The target was an OB domain-containing protein from unclassified Acidobacteriota, possibly a single domain of it.

Target sequence: MADDPIRGTRALAFLLMVTGILASASCYRLTATSIGSIVKDASRYNGETVTVWGTVKERIDLPQLKCYVLDDGTGTIAVSTTGPLPTVGEKVHTRGRVEQAFAIGSRKIVGVIEPPRPKPTPMRRPPHGAIPPN

Starting nanobody, numbered sequentially along the chain: EVQLQASGGGLVQAGGSLRLSCAASRSSTGIFVSGWYRQAPGKQRELVASISGNGDTDYPDSVKGRFAISRDNAENTVYLQMNSLKPEDTAVYYCNTSIVFGRSFWGQGTQVTVSS

Predicted structure:
């Protein structure tokens, strides 16, 4: 494999792989709102749906609170979920509604609420024994 | 459920100090805001200290420089250090913890009495 003299094929495969990886990462960054922006200007974002992408720093699984804390390098924010909590250290791309509430005195807390997850849809599973043309 | 236990109240002479503690059954950095309130007989409950998840503190002018709030996340405890106490600091003191998404929890009060 390393001794294959076909340079054009290896270069094309490498370019396609690198391009695919870069496109995926760029897509996440293009659709994600920085957590620092949300936290800094929470009243502007309150009630809006945002996409955030970051590293899970903490998991909270209490009877009255199920959330995880994301850190994207610009800030940290809690993300409420009804689904399974991600693992600490995992990179997560998620979408939810920004919620700001008064906490103590004039202090406010802001978080992101993921919508309740629907049951998995069978759209990705074709009928038995068939591959749909489109 | 988050449960809060406030303690450390008592009788103290004016000019003295007390340290109140509020132990929680759980806490976490970044998503909890904690505070201490007090209520004297016939008065409305007032906030005397707050601490955000990132450690930022705030105080009304009536106690600024005399009271200090702190948090120990390893012990799940929030403290209020009260120095240079005055008779007008006499009140029942309550801790409160607010968490993201609209939940908050109150501890039972602890009586602080400052004699002249």
């Amino acid at each position: 494999m390393a001794d294959d003299p076909i340079r054009g094929t290896r270069a094309l495969a490498f370019l396609l792989m690198v391009t695919g990886i870069l496109a995926s990462a760029s897509c996440y960054r293009l659709t994600a709102t920085s957590i620092g922006s949300i936290v800094k200007d929470a009243s502007r974002y309150n009630g809006e749906t945002v996409t955030v992408w970051g590293t899970v720093k903490e998991r909270i699984d209490l009877p009255q609170l199920k959330c995880y804390v994301l850190d994207d390098g610009t800030g940290t924010i809690a993300v409420s979920t009804t689904g399974p909590l991600p693992t600490v250290g995992e990179k997560v791309h998620t979408r939810g509604r920004v919620e700001q509430a008064f906490a103590i005195g004039s202090r406010k807390i802001v978080g992101v609420i993921e919508p309740p997850r629907p049951k998995p849809t069978p759209m990705r599973r074709p009928p038995h024994g068939a591959i749909p043309p489109n | 459920e988050v449960q809060l236990q406030a303690s450390g109240g008592g009788l103290v002479q004016a000019g003295g100090s007390l340290r109140l503690s509020c132990a929680a059954s759980r806490s976490s950095t970044g998503i909890f805001v904690s505070g201490w309130y007090r209520q004297a007989p016939g008065k409305q409950r007032e906030l005397v200290a707050s601490i955000s998840g990132n450690g930022d503190t705030d105080y009304p002018d009536s106690v600024k420089g005399r009271f200090a709030i702190s948090r120990d996340n390893a012990e799940n405890t929030v403290y209020l250090q009260m120095n240079s106490l005055k008779p007008e600091d006499t009140a029942v003191y309550y801790c409160n913890t607010s968490i993201v998404f609209g939940r908050s929890f109150w501890g039972q009060g602890t009586q602080v009495t400052v004699s002249s």

All structures and binding effects described here were inferred by computation, not observed in experiments.

## Mutant 1: positions 100 and 101

Replacing valine 100 with proline and phenylalanine 101 with tyrosine in the binder's CDR3 gave a predicted gain. Pro100 kept the valine's contacts with target Ala78 and Ile109. Tyr101 still lay against target Leu65, Ser80, Gly111, Val112 and Ile113, and added hydrogen bonds to the backbone of Ala78, Ser80 and Val112. Its hydroxyl plausibly anchored the ring among these strands, while proline may have stiffened the loop, but their contributions were not separated. This mutant became the template, the best design so far and the basis for further replacements.

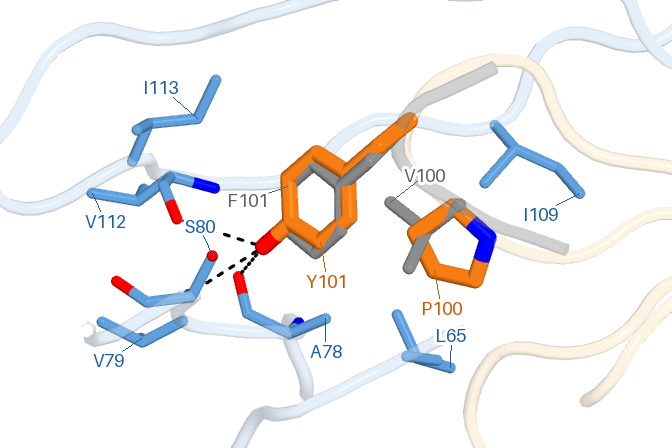
Valine 100 to proline and phenylalanine 101 to tyrosine near target Ala78, Ser80 and Val112, with old side chains gray, new ones orange and target residues blue. Only one of the repeated predictions is pictured each time, with dashes for its possible hydrogen bonds; the description keeps to bonds found in a majority of the models.

## Mutant 2: positions 29, 33 and 103

Changing threonine 29 to asparagine, valine 33 to tyrosine and arginine 103 to glutamine lowered predicted affinity sharply. No reliable binding arrangement emerged. In the template, Val33 of CDR1 rested on target Ile104, while Thr29 and Arg103 only grazed target Glu58 and Gln64. Tyrosine may have been too bulky beside Ile104, though any of the replacements could have been responsible.

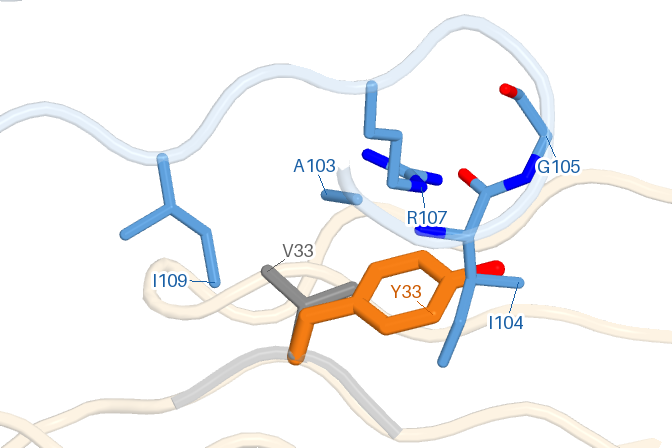
Valine 33 to tyrosine, overlaid on the template's pose near target Ala103, Ile104 and Ile109.

## Mutant 3: positions 52 and 103

Serine 52 to histidine in CDR2, with arginine 103 to serine in CDR3, produced a large predicted loss. The complex could not be modelled with confidence. The original residues had only brushed target Arg107 and Gln64, respectively, so their contacts did not explain the result.

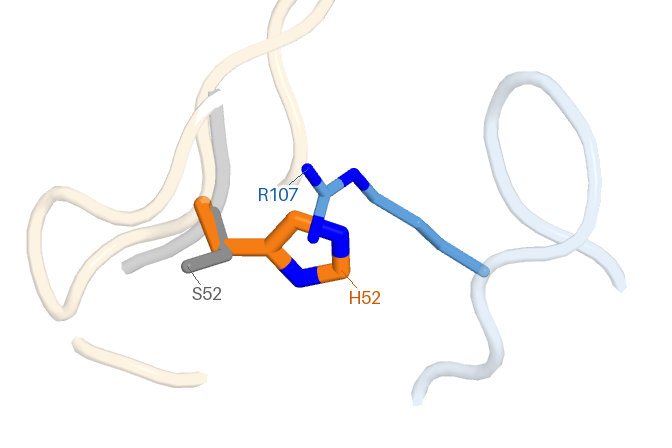
Serine 52 to histidine, overlaid on the template's pose beside target Arg107.

## Mutant 4: positions 56 and 57

With aspartate 56 changed to lysine and threonine 57 to serine, predicted binding was greatly reduced. The binder's placement became uncertain. Both CDR2 residues had faced target Arg107, Asp56 through a backbone hydrogen bond and Thr57 only marginally. Lysine could in principle keep a backbone bond, so repulsion from the positive arginine was one possible cause.

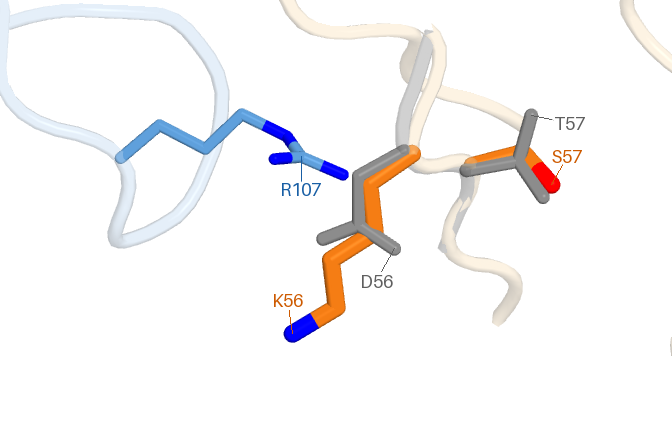
Aspartate 56 to lysine and threonine 57 to serine, overlaid on the template's pose beside target Arg107.

## Mutant 5: positions 28, 52 and 98

Predicted affinity fell steeply with serine 28 to leucine, serine 52 to threonine and serine 98 to alanine. No dependable complex was obtained. Ser28 had hydrogen-bonded to target Glu58, which a leucine side chain cannot do. Ser52 had been at the fringe of target Arg107, and Ser98 against target Ala103. The loss could not be assigned to one replacement.

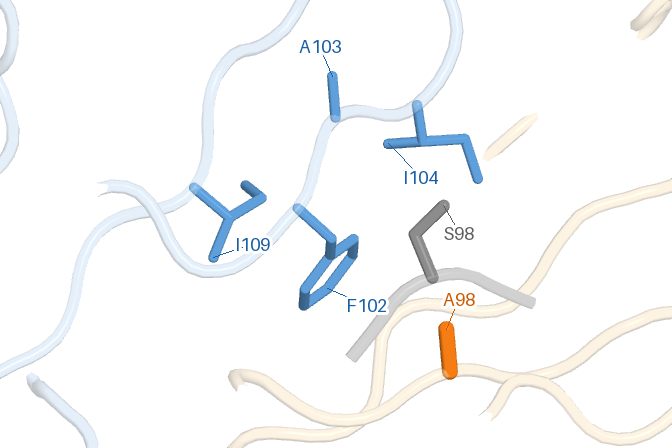
Serine 98 to alanine near target Ala103, Ile104 and Ile109.

## Mutant 6: positions 35 and 104

Glycine 35 to aspartate and serine 104 to asparagine together brought a large predicted loss. The model gave no trustworthy arrangement. The binder's Gly35 had lightly touched target Ile104, whereas its Ser104 had no consistent partner. A carboxylate beside a hydrophobic side chain was the likelier problem.

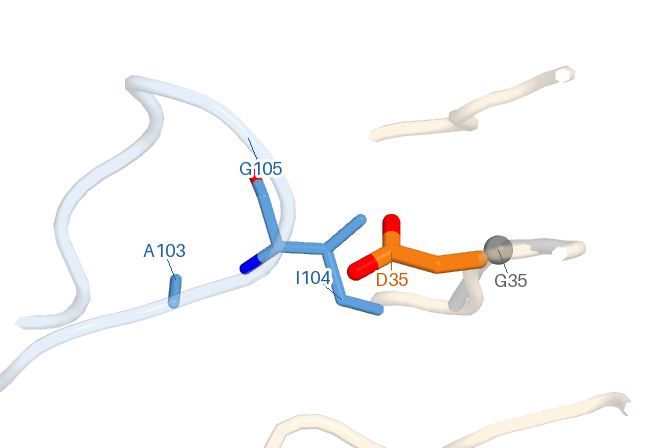
Glycine 35 to aspartate, overlaid on the template's pose near target Ala103, Ile104 and Gly105.

## Mutant 7: positions 28, 30 and 101

Predicted affinity was lower after changing serine 28 to leucine, glycine 30 to serine and tyrosine 101 to phenylalanine. Leu28 lost the hydrogen bond to target Glu58, and Ser30 only skimmed target Val69 and Thr76. Phe101 occupied the same hydrophobic site as tyrosine but made none of its hydrogen bonds to the target backbone. New CDR2 contacts near target Ile104 and Arg107 accompanied losses at Leu62, Gln64 and Leu65. The missing hydroxyls probably mattered, although neither was tested alone here.

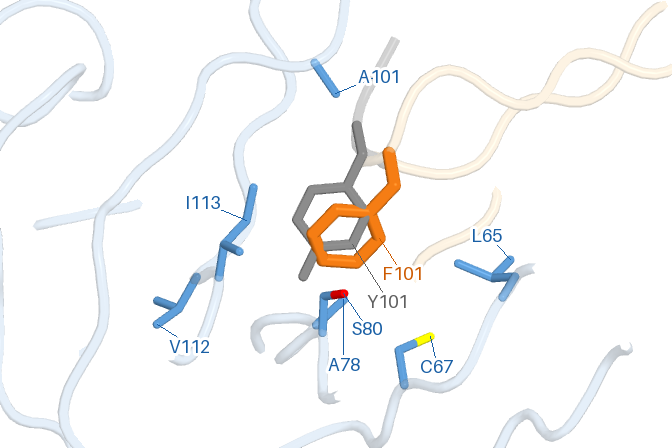
Tyrosine 101 to phenylalanine among target Leu65, Ala78, Ser80 and Val112.

## Mutant 8: position 99

Isoleucine 99 to leucine left predicted binding essentially unchanged. Either side chain sat against target Leu65, suggesting that this CDR3 position tolerated different branching in a hydrophobic residue of the same size. The template kept isoleucine.

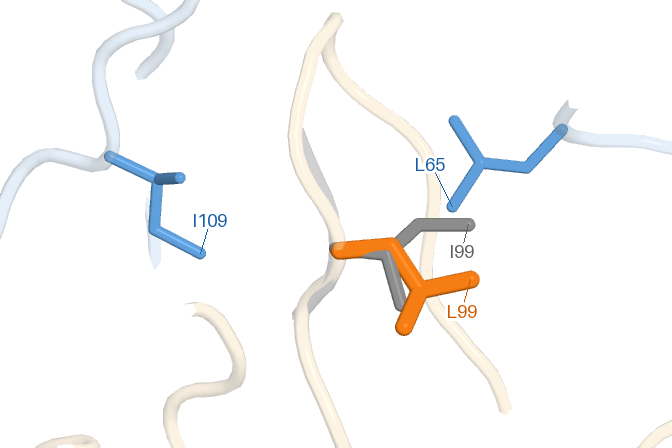
Isoleucine 99 to leucine near target Leu65 and Ile109.

## Mutant 9: position 28

Serine 28 to threonine caused a large drop in predicted affinity. The binder no longer had a well-defined position. Threonine retains the hydroxyl that serine offered target Glu58, so hydrogen-bonding ability alone did not explain this. Branching close to the backbone may have disturbed the shape of CDR1.

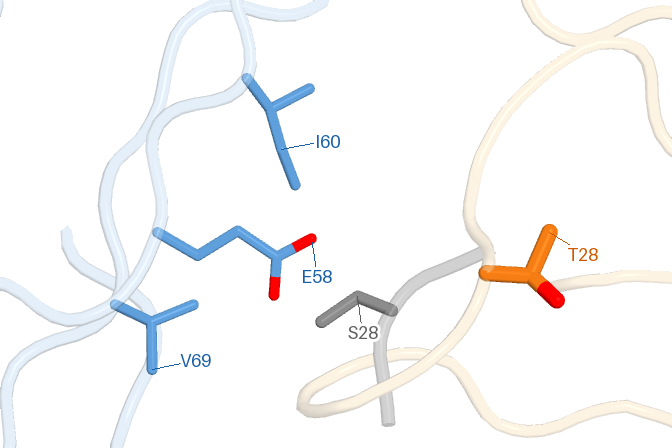
Serine 28 to threonine near target Glu58, Ile60 and Val69.

## Mutant 10: positions 28 and 35

Combining serine 28 to arginine with glycine 35 to asparagine greatly reduced predicted binding. No convincing complex formed in the model. Arginine might have paired with target Glu58, but it is far longer than the serine that had bonded there. Asparagine added polar bulk near target Ile104. Either could have been at fault.

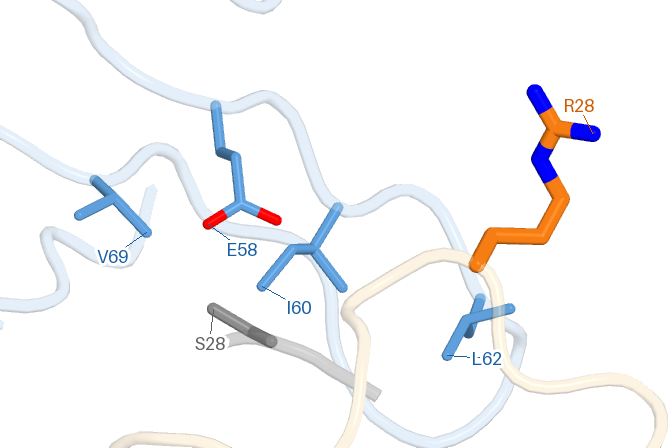
Serine 28 to arginine, overlaid on the template's pose near target Glu58, Ile60 and Leu62.

## Mutant 11: position 29

For threonine 29 to glutamate, predicted affinity was much lower. The arrangement of the chains was unresolved. Thr29 had been just within reach of target Glu58, so the replacement probably brought like charges together.

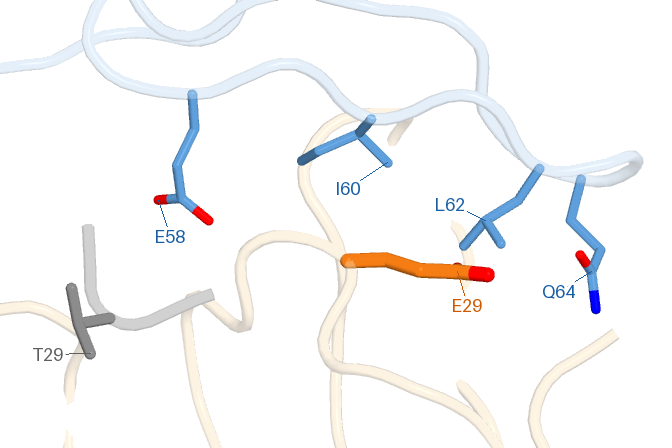
Threonine 29 to glutamate, overlaid on the template's pose near target Glu58 and Ile60.

## Mutant 12: positions 31, 98 and 101

Isoleucine 31 to leucine, serine 98 to methionine and tyrosine 101 to glutamine led to a large predicted loss. The binder could not be placed reliably. Ile31 had covered target Ile60, Val69 and Ala78, and Ser98 had adjoined target Ala103. Glutamine can form hydrogen bonds but lacks the ring that Tyr101 laid against target Leu65 and Ile113. Losing that ring and crowding Ala103 with methionine were both plausible causes.

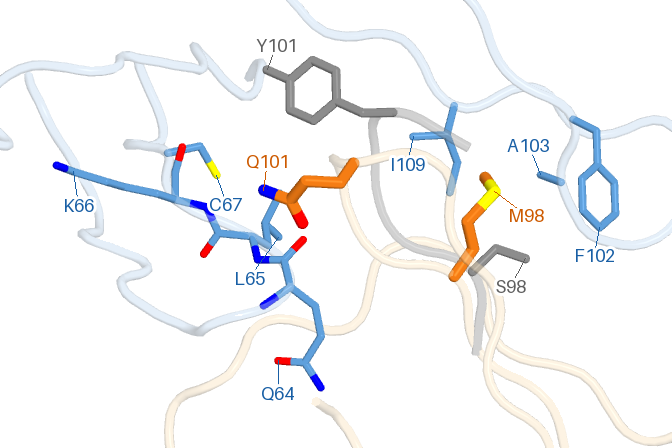
Serine 98 to methionine and tyrosine 101 to glutamine, overlaid on the template's pose near target Leu65, Ala103 and Ile109.

## Mutant 13: position 103

Changing arginine 103 to phenylalanine made no appreciable difference to predicted affinity. The ring made fuller contact with target Gln64, a loop residue. Elsewhere, contacts appeared at target Glu58 and Arg107, while the binder's Glu1 and Phe32 left Gln64 and Leu65. These shifts may have cancelled out, and the template retained arginine.

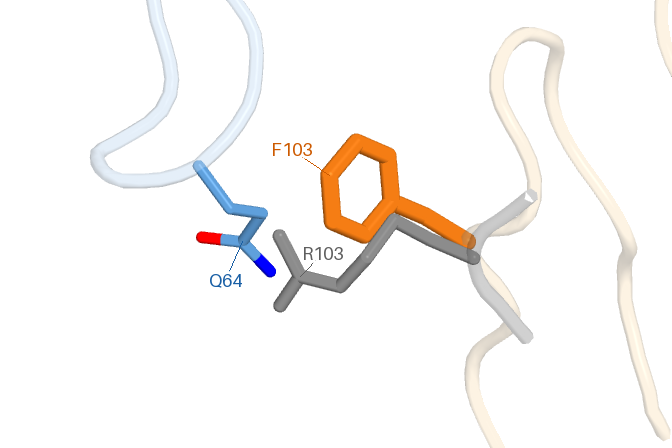
Arginine 103 to phenylalanine beside target Gln64.

## Mutant 14: positions 96 and 100

Predicted affinity fell markedly with asparagine 96 to tyrosine and proline 100 to phenylalanine. No credible binding geometry was found. Asn96 had lain against target Ile104, and Pro100 against target Ala78 and Ile109. Both replacements put aromatic rings where compact residues already met the target, and may have overfilled the space beside CDR3.

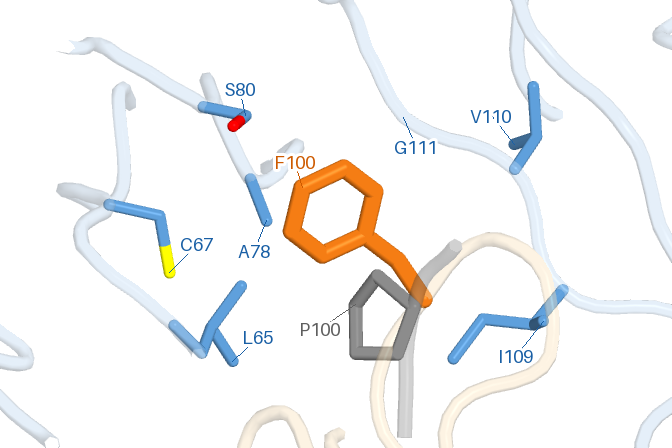
Proline 100 to phenylalanine near target Leu65, Ala78 and Ile109.

## Mutant 15: positions 31, 34 and 105

A large predicted loss followed isoleucine 31 to leucine, serine 34 to tyrosine and phenylalanine 105 to leucine. The modelled complex was unreliable. Leucine would reshape the contact with target Ile60, Val69 and Ala78, tyrosine would add bulk where Ser34 had grazed target Ile104, and Leu105 would remove the ring resting on target Gln64. Leu31 also appeared in mutant 12, but was never tested alone.

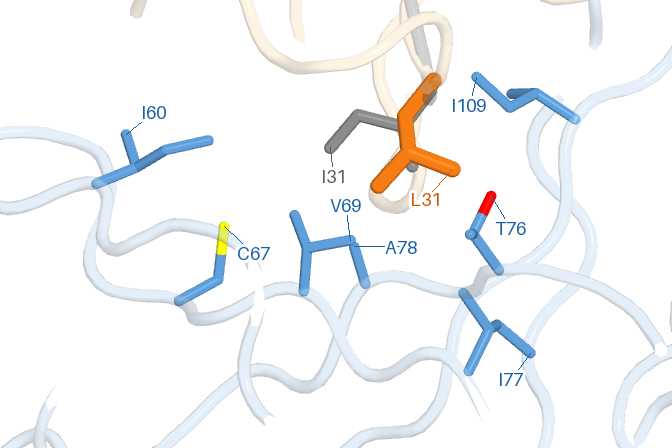
Isoleucine 31 to leucine near target Ile60, Val69 and Ala78.

## Mutant 16: position 35

Glycine 35 to aspartate, now on its own, sharply reduced predicted binding. Again the binder's position was uncertain, so this replacement was enough to account for mutant 6. Together with mutant 10, it suggested that the space beside target Ile104 accepted added polar side chains poorly.

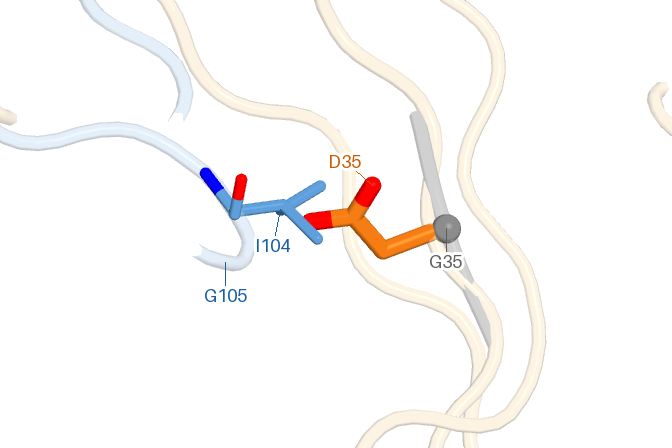
Glycine 35 to aspartate, overlaid on the template's pose near target Ile104 and Gly105.

## Mutant 17: positions 29, 30 and 98

Predicted affinity rose with threonine 29 to serine, glycine 30 to serine and serine 98 to alanine. Both new serines hydrogen-bonded to target Glu58, which their predecessors had scarcely reached, and Ser29 also met target Ile60. Ala98 kept the contact with target Ala103 and added Ile104. Small donors seemed to suit the carboxylate, and a methyl group the nonpolar patch. Ser30 and Ala98 had each appeared in a predicted loss, both times alongside Leu28, so context evidently mattered. All three replacements entered the template, with none individually credited.

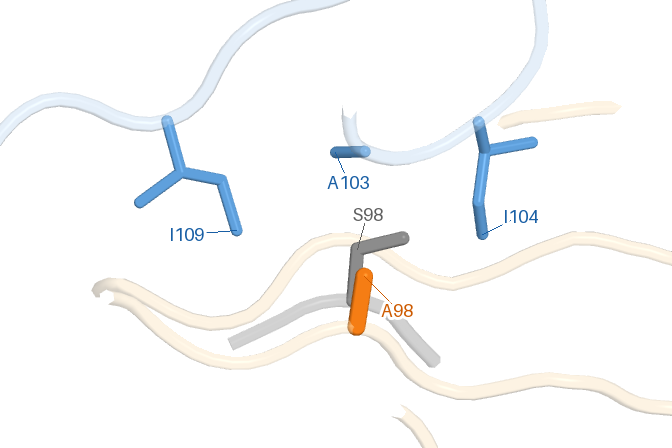
Serine 98 to alanine beside target Ala103, Ile104 and Ile109.

## Mutant 18: position 26

Arginine 26 to phenylalanine in CDR1 improved predicted binding. Both residues contacted target Leu62, but an uncharged ring was probably the better partner for leucine. The binder's Val2 shifted from target Leu62 to Gln64, Ser30 added a backbone hydrogen bond to target Glu58, and Pro100 reached target Leu65. Phe26 was carried forward.

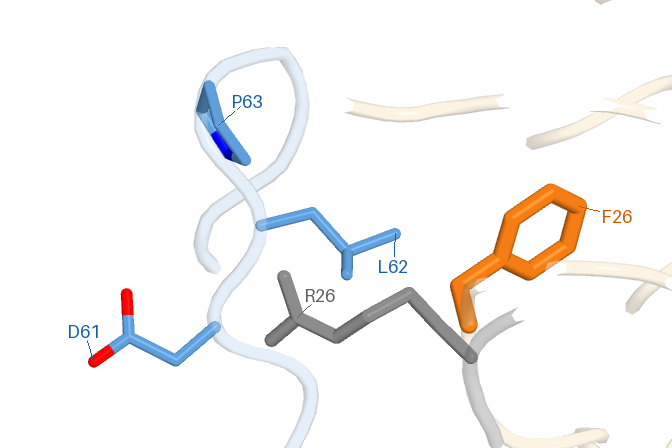
Arginine 26 to phenylalanine near target Asp61, Leu62 and Pro63.

## What the predictions favored

The best design combined the replacements of mutants 1, 17 and 18. Its interface was confidently modelled, and its predicted affinity was much higher than at the start.

Final sequence: EVQLQASGGGLVQAGGSLRLSCAASFSSSSIFVSGWYRQAPGKQRELVASISGNGDTDYPDSVKGRFAISRDNAENTVYLQMNSLKPEDTAVYYCNTAIPYGRSFWGQGTQVTVSS

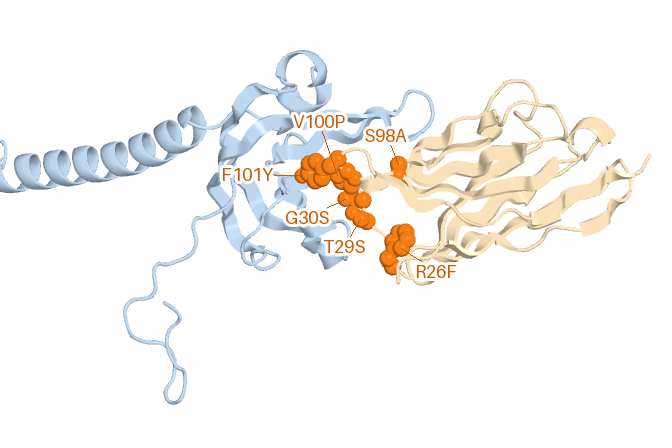
The final complex, with the target pale blue, the binder pale orange and side chains differing from the start as orange spheres.

The predictions favored close-fitting hydrophobic residues across the target's strands. Binder Phe26 covered target Leu62, Ile31 covered Ile60, Val69 and Ala78, and Phe32, Ile99 and Pro100 surrounded Leu65. Binder Val33, Ala98 and the framework residues Tyr37 and Leu47 gathered around target Ile104. Positions 99 and 103 tolerated leucine and phenylalanine, respectively.

Polar groups were favored where they had a partner. Binder Tyr101 combined ring packing with hydrogen bonds to the target backbone at Ala78, Ser80 and Val112. Small donors at binder positions 29 and 30 suited target Glu58, while Ser50 and the backbone of Asp56 engaged target Arg107.

The clearest things to avoid were an acidic residue at binder position 29 or 35 and threonine in place of Ser28. Less certainly, since the replacements came in groups, the predictions disfavored lysine at 56, leucine at 31, large side chains at 33, 34, 96, 98 and 100, and removal of the ring or hydroxyl of Tyr101.